A protein surface built from β-strands poses an awkward chemical problem. Its exposed backbone groups and polar side chains are already satisfied by water, and its greasy side chains lie among charged ones. A binder has to cover the greasy parts while making up for the hydrogen bonds it displaces. Here that surface belongs to a SufD family Fe-S cluster assembly protein from Streptococcus suis, and the binder is an 81-residue miniprotein.

The target sequence, which may be a single domain of the protein: LPIFNKRVLIIAGKNAKLNYLERFESLGDGAATTSANIVVEVIALAGSQIKFAAIDRLGKHLDTYLNRRGYLGNDATIDWAIGLLNEGNVVADL

The starting binder: SLPPVKFKMTLEIPREGDEPDEVKIGLSVSGDEEEVKEIKEDVIEDLRESAKKQGLAVKIFKDDDNNLNIGVYNPDDDDDN

Folding the sequences together gives this model.
Amino acid sequence: LPIFNKRVLIIAGKNAKLNYLERFESLGDGAATTSANIVVEVIALAGSQIKFAAIDRLGKHLDTYLNRRGYLGNDATIDWAIGLLNEGNVVADL
Amino acid sequence: SLPPVKFKMTLEIPREGDEPDEVKIGLSVSGDEEEVKEIKEDVIEDLRESAKKQGLAVKIFKDDDNNLNIGVYNPDDDDDN
């Protein structure tokens, strides 16, 4: 029924370095009646370095669908760290 | 009065490299209107606080659908335009 949608676009210019951290928290007592759809697009232009961290504290009552996608320029990097203990996947999509 | 999901956002721009270009962040949030408004206000507050701790300036403007577009840049490079 209720759906939370979040879409993030992050662009790091040439040679920029960026650390980005977001935190999600579930509110309420755990009755799963809500879906979350999160789409993140990250563009790292040439020579840039982005560390994208997300900490999810979402309870069982929330079905979360996450789609994170990166685009890399030459010599750029994106380092994903998702959750409390997991590092994100780095995808070079040239 | 509590939204089903609350989020917080922290931005950090390390000053390790040469003079970096501007960083741009676009944010679009949809859902219940009151929750969306609160989330946008929280995001703006979090980003301004994070940027201020780092000595960075934040420029925020809306686009066609009241989406947030946020630029983070070094204020001392350009006298704040």

All the structures and outcomes below are computed, with each design judged at its predicted interface, and none is measured. Each step modifies the best design so far, the incumbent, and is compared with it. The first incumbent is the starting binder, which the model cannot place on the target with confidence, so its residues have no dependable contacts.

Step 1 is L27Q, which puts a polar amide in place of a leucine in the binder's second strand. It is predicted to be harmful and is dropped. The placement remains uncertain, so contacts offer no explanation, though the leucine may help hold the binder's own fold together.

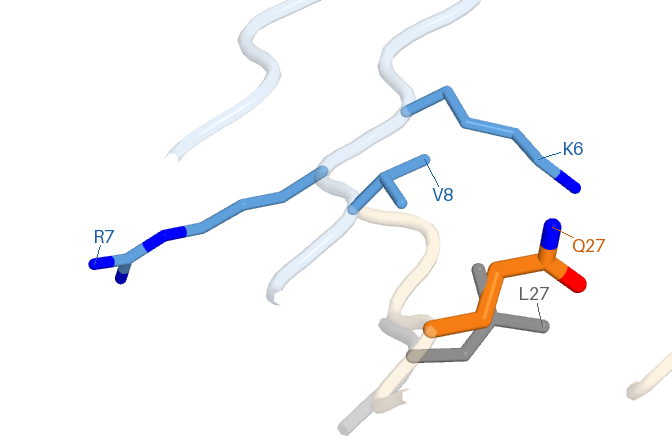
L27Q near target K6, R7 and V8, with the old side chain in gray, the new one in orange and target residues in blue. Each close-up shows one of several predicted models, with close polar atoms joined by dashes; the text follows the consensus of the predictions, so the two can differ.

Step 2, V5R+V23W, replaces a valine in each of the binder's first two strands, one with a long cation and one with a large aromatic. The pair is predicted to diminish binding. No reliable pose emerges, and either substitution could be responsible.

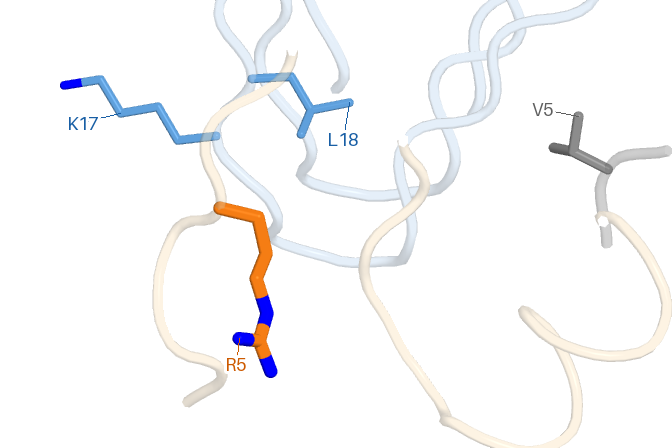
V5R with target K17 and L18, the old binder laid onto the new pose.

Step 3 reverses a charge in the binder's first strand with K6D. This is predicted to be harmless, but it brings no gain and no settled pose, so the lysine stays.

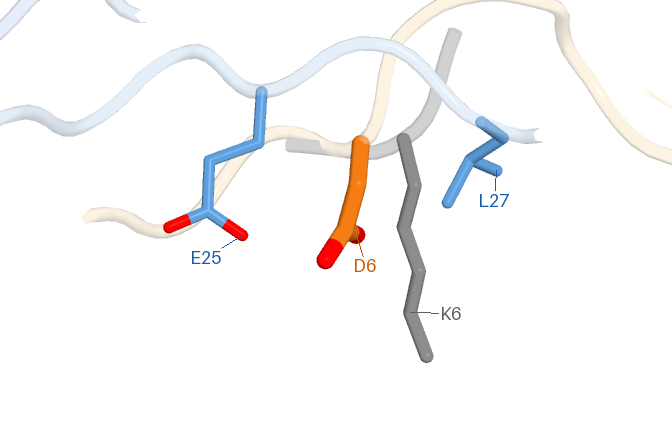
K6D beside target E25 and L27.

In step 4, I25Q trades a branched hydrocarbon in the second strand for an amide. The predicted effect is harmful, and the binder still has no clear placement. Isoleucine suits β-strands and buries well, so losing either property might matter.

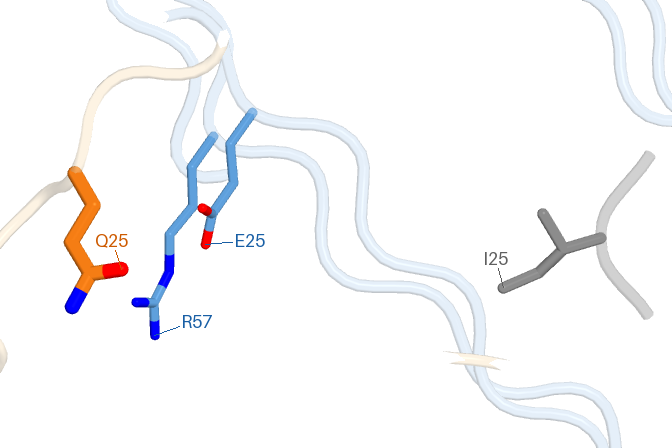
I25Q with target E25 and R57, the old binder laid onto the new pose.

Step 5, L11M, makes a first-strand side chain more flexible while keeping it hydrophobic. Predicted binding is about the same. The pose is still unresolved, and the incumbent keeps its leucine.

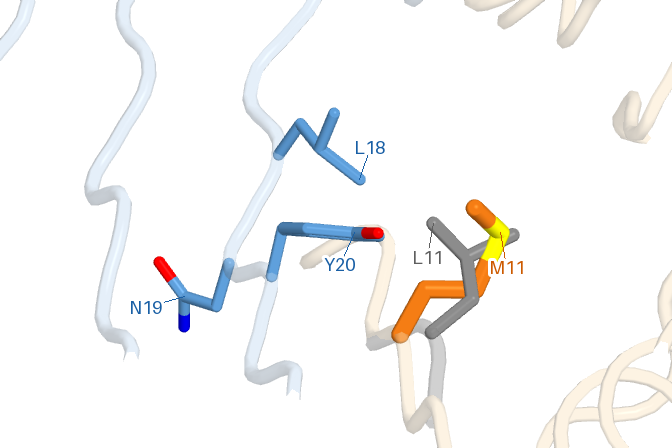
L11M alongside target L18, N19 and Y20.

Next door, step 6 exchanges a small hydroxyl-bearing residue for a larger, greasy one with T10L. It too is predicted to be harmless and is not kept. With neither design placed reliably, such a tie says little about what the position prefers.

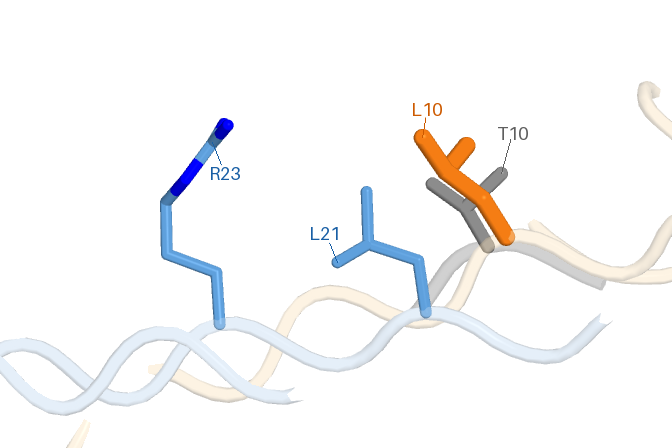
T10L near target L21 and R23.

Step 7 is V29L, which lengthens a second-strand side chain by one carbon. It is predicted to boost binding greatly and becomes the incumbent. The binder now has a confident pose, with its L29 resting against target F4 and K6. Leucine probably reaches the aromatic ring and the hydrocarbon stem of the lysine better than valine can. In this pose, the binder's strands pair with the target's through backbone hydrogen bonds.

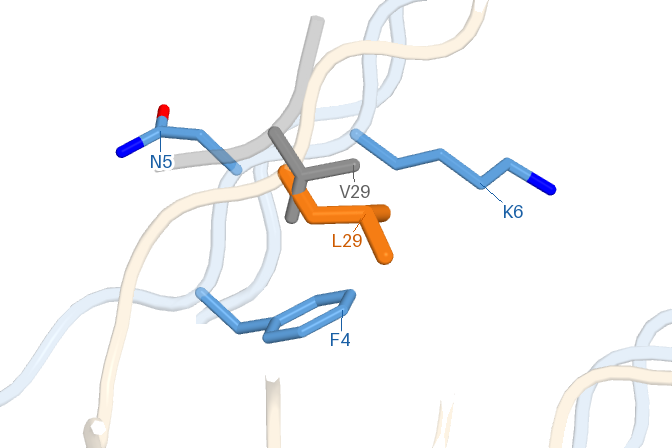
V29L with target F4, N5 and K6.

Step 8, D21Q, changes a binder loop residue that only grazes target G13. The substitution is predicted to be helpful and is carried forward. Binder Q21 lies against target A16 and hydrogen-bonds to the backbone of target K17, plausibly because glutamine is longer than aspartate and can donate a hydrogen bond. Other contacts shift too: binder L2, V5 and E16 meet target T34, S26 and K17 respectively, while binder I25 leaves target Y20. The benefit may therefore be spread along the interface.

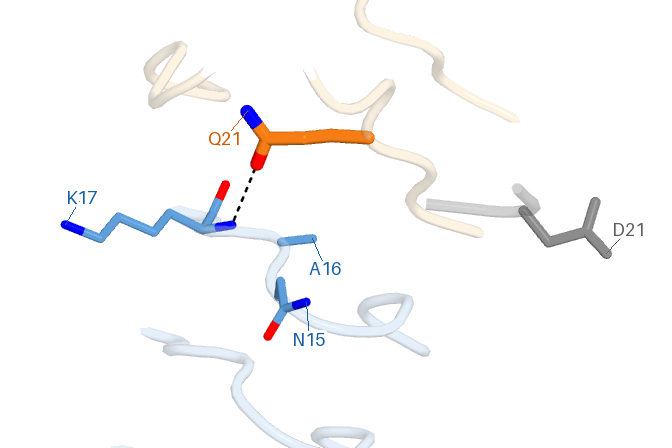
D21Q with target N15, A16 and K17, the old binder laid onto the new pose.

Step 9 combines V5L+K24I. Binder V5 sits against target F24 and S26, and binder K24 shares a backbone hydrogen bond with target I11. Together the substitutions are predicted to boost binding, and both join the incumbent. Binder L5 keeps the valine's partners and adds target F4, binder I24 preserves the backbone bond, and binder I25 slips off target I10. Leucine may fill the aromatic patch more fully, and isoleucine may steady the strand, but their contributions cannot be separated.

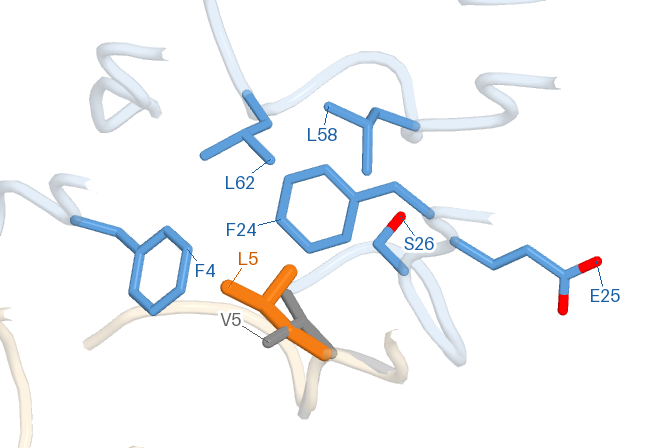
V5L among target F4, F24, E25, S26, L58 and L62.

Step 10 is S28D, at a binder residue whose backbone pairs with target R7. Binding is predicted to diminish sharply, and the model no longer finds a trustworthy pose. An acid near an arginine might look attractive, but aspartate is a poor strand former and may disturb the backbone pairing.

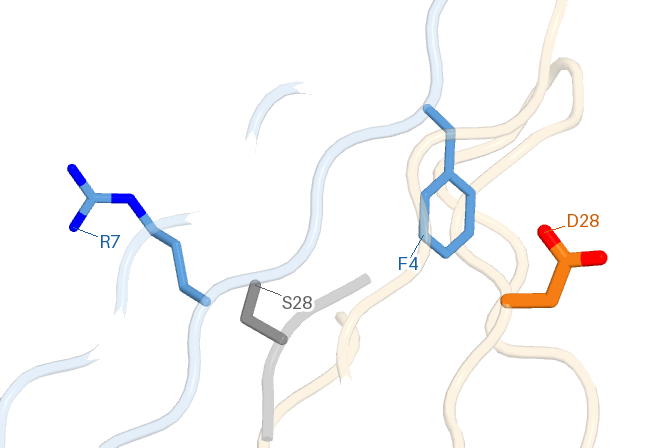
S28D with target F4 and R7, the variant laid onto the earlier design's pose.

In step 11, P14T replaces a binder loop proline that leans on target K17. The change is predicted to be harmful and is set aside. Binder T14 makes a backbone hydrogen bond with that lysine, and binder I25 picks up target I10 and Y20, but binder Q21 loses its bond to the lysine's backbone. Proline's rigidity may hold the loop in a shape worth more than the new contacts.

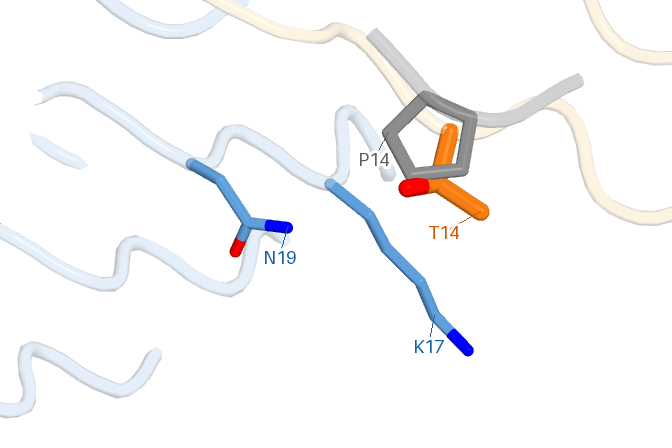
P14T beside target K17 and N19.

Step 12 is F7R+S30M. Binder F7 lies across target K6, E22 and F24, while binder S30 has both a backbone pairing and a further hydrogen bond with target N5. The prediction is a large loss of binding, with no dependable pose left. One substitution removes an aromatic ring and brings a positive charge near a lysine, and the other removes a hydroxyl. Either could be enough.

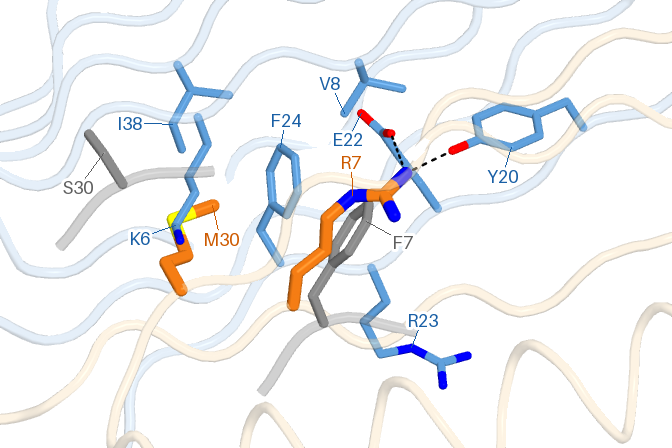
F7R+S30M, with target K6, V8, Y20, E22, R23, F24 and I38 drawn.

Step 13, E12Q, neutralizes a first-strand glutamate that pairs with the backbone of target N19 and makes an additional hydrogen bond to that residue. Small as it is, the substitution is predicted to be very harmful. The binder loses its defined placement. Glutamine has nearly the same shape, which suggests that the carboxylate matters, perhaps as a stronger hydrogen-bond acceptor.

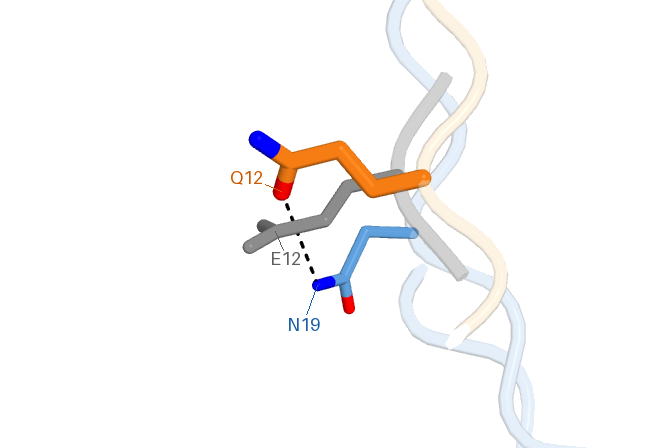
E12Q next to target N19.

Step 14 shortens side chains with L5G+I39V. Binder L5 covers target F4, F24 and S26, and I39, in the binder's first helix, also touches target F4. This pair is predicted to diminish binding greatly. Binder G5 merely brushes target E25, binder V39 has no lasting contact, and binder F7 comes away from target K6. Stripping cover from the target's phenylalanines is a likely cause, and glycine may also loosen the strand, though neither substitution is tested alone.

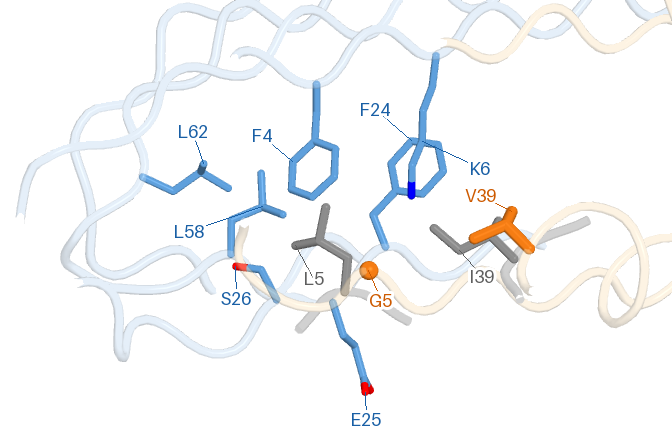
L5G+I39V, with target F4, K6, F24, E25, S26, L58 and L62 drawn.

Step 15 returns to binder position 11 with L11R. The leucine makes only glancing contact with target L18 and N19. Arginine is predicted to be very harmful here, and the pose becomes uncertain. Methionine made no difference earlier, albeit in a binder with no settled pose, so the trouble may be a bulky charge in a spot that favors hydrocarbon.

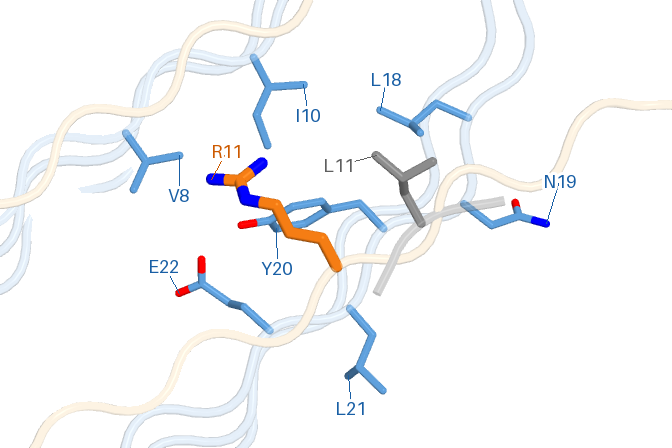
L11R with target V8, I10, L18, N19, Y20, L21 and E22, the variant laid onto the earlier design's pose.

Step 16, E12K, reverses the charge of the binder glutamate that hydrogen-bonds to target N19. Predicted binding falls steeply, and again the binder cannot be placed reliably. Since the neutral amide also fares badly, the simplest inference is that both variants miss the carboxylate.

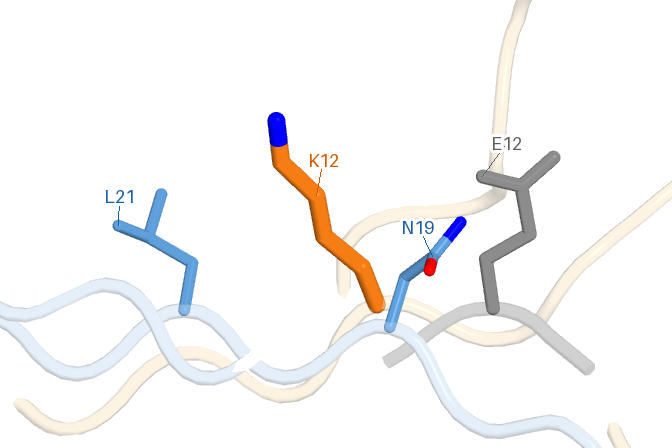
E12K near target N19 and L21.

Step 17 is L2F+I24T. Binder L2, in the N-terminal loop, touches target P2 and T34, and binder I24 pairs with the backbone of target I11. The combination is predicted to be strongly harmful. Binder F2 retains only target T34, binder T24 keeps the backbone bond, and binder I25 regains target I10. These modest shifts do not explain so large a loss or show which substitution causes it.

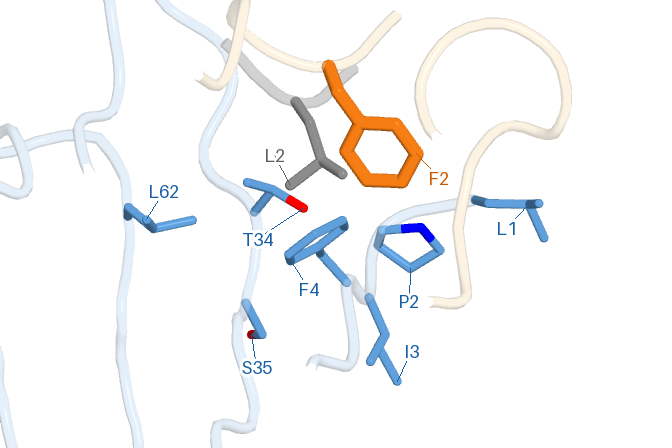
L2F with target L1, P2, I3, F4, T34, S35 and L62.

Step 18, E35Q, removes a charge from the binder's first helix, at a residue with no persistent target contact. It is predicted to be helpful and is kept. Binder Q35 has no steady partner either. Binder I25 returns to target I10, but it also does so in variants that fare worse, so that is a weak explanation. An indirect effect of trimming this acidic binder's negative charge is possible.

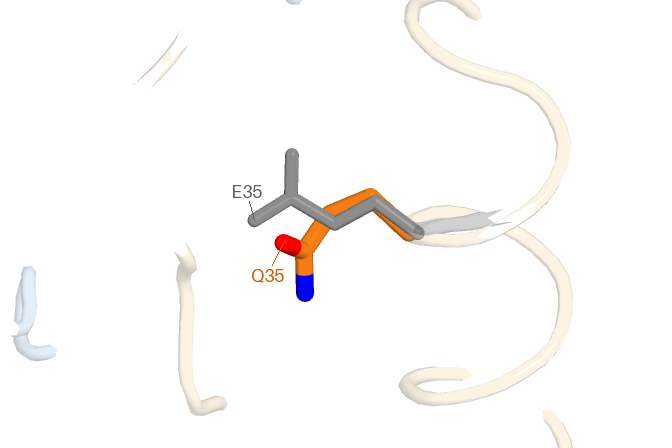
E35Q, with no target residue close enough to be drawn.

The best design overall thus carries V5L+D21Q+K24I+V29L+E35Q. It has a confidently modelled interface and is predicted to bind far better than the starting binder.

Its sequence: SLPPLKFKMTLEIPREGDEPQEVIIGLSLSGDEEQVKEIKEDVIEDLRESAKKQGLAVKIFKDDDNNLNIGVYNPDDDDDN

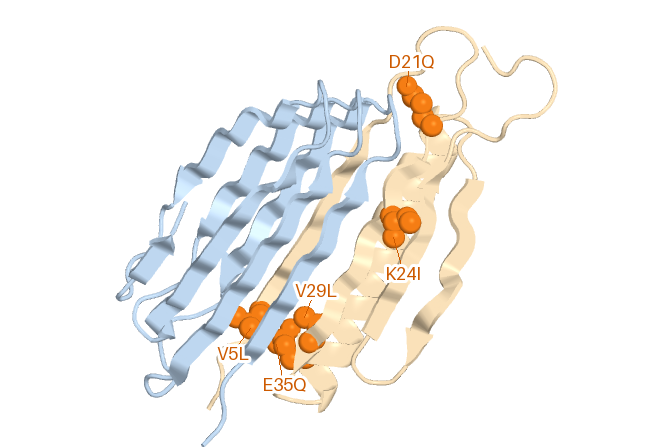
The final complex, with the target in pale blue, the binder in pale orange and the side chains that differ from the start as orange spheres.

What the predictions favor on this target is, first, strand pairing along both sides of the site. The backbones of binder P4, K6, K8, T10 and E12 pair with target L27, E25, R23, L21 and N19, and those of binder E22, I24, G26, S28 and S30 pair with target G13, I11, L9, R7 and N5.

They also favor hydrophobic cover over target F4, F24 and the stem of K6. Leucine at binder position 29 has the clearest support. Binder L5, F7 and I39 share that patch, though their evidence comes from paired substitutions. Binder positions 11, 25 and 27 appear best left hydrophobic too.

The polar preferences are specific: glutamate at binder position 12 for target N19, and proline at 14 and glutamine at 21 by target A16 and K17. Binder S30 supplies a hydrogen bond to target N5, and binder E16 a salt bridge to target K17. Away from the contacts, glutamine is preferred to glutamate at binder position 35.

The predictions argue against aspartate at binder position 28, arginine at 11, an amide or a cation at 12, and thinning the cover over the target's phenylalanines. A new contact is no sure gain if it comes at the expense of the shape or chemistry that holds the strands in place.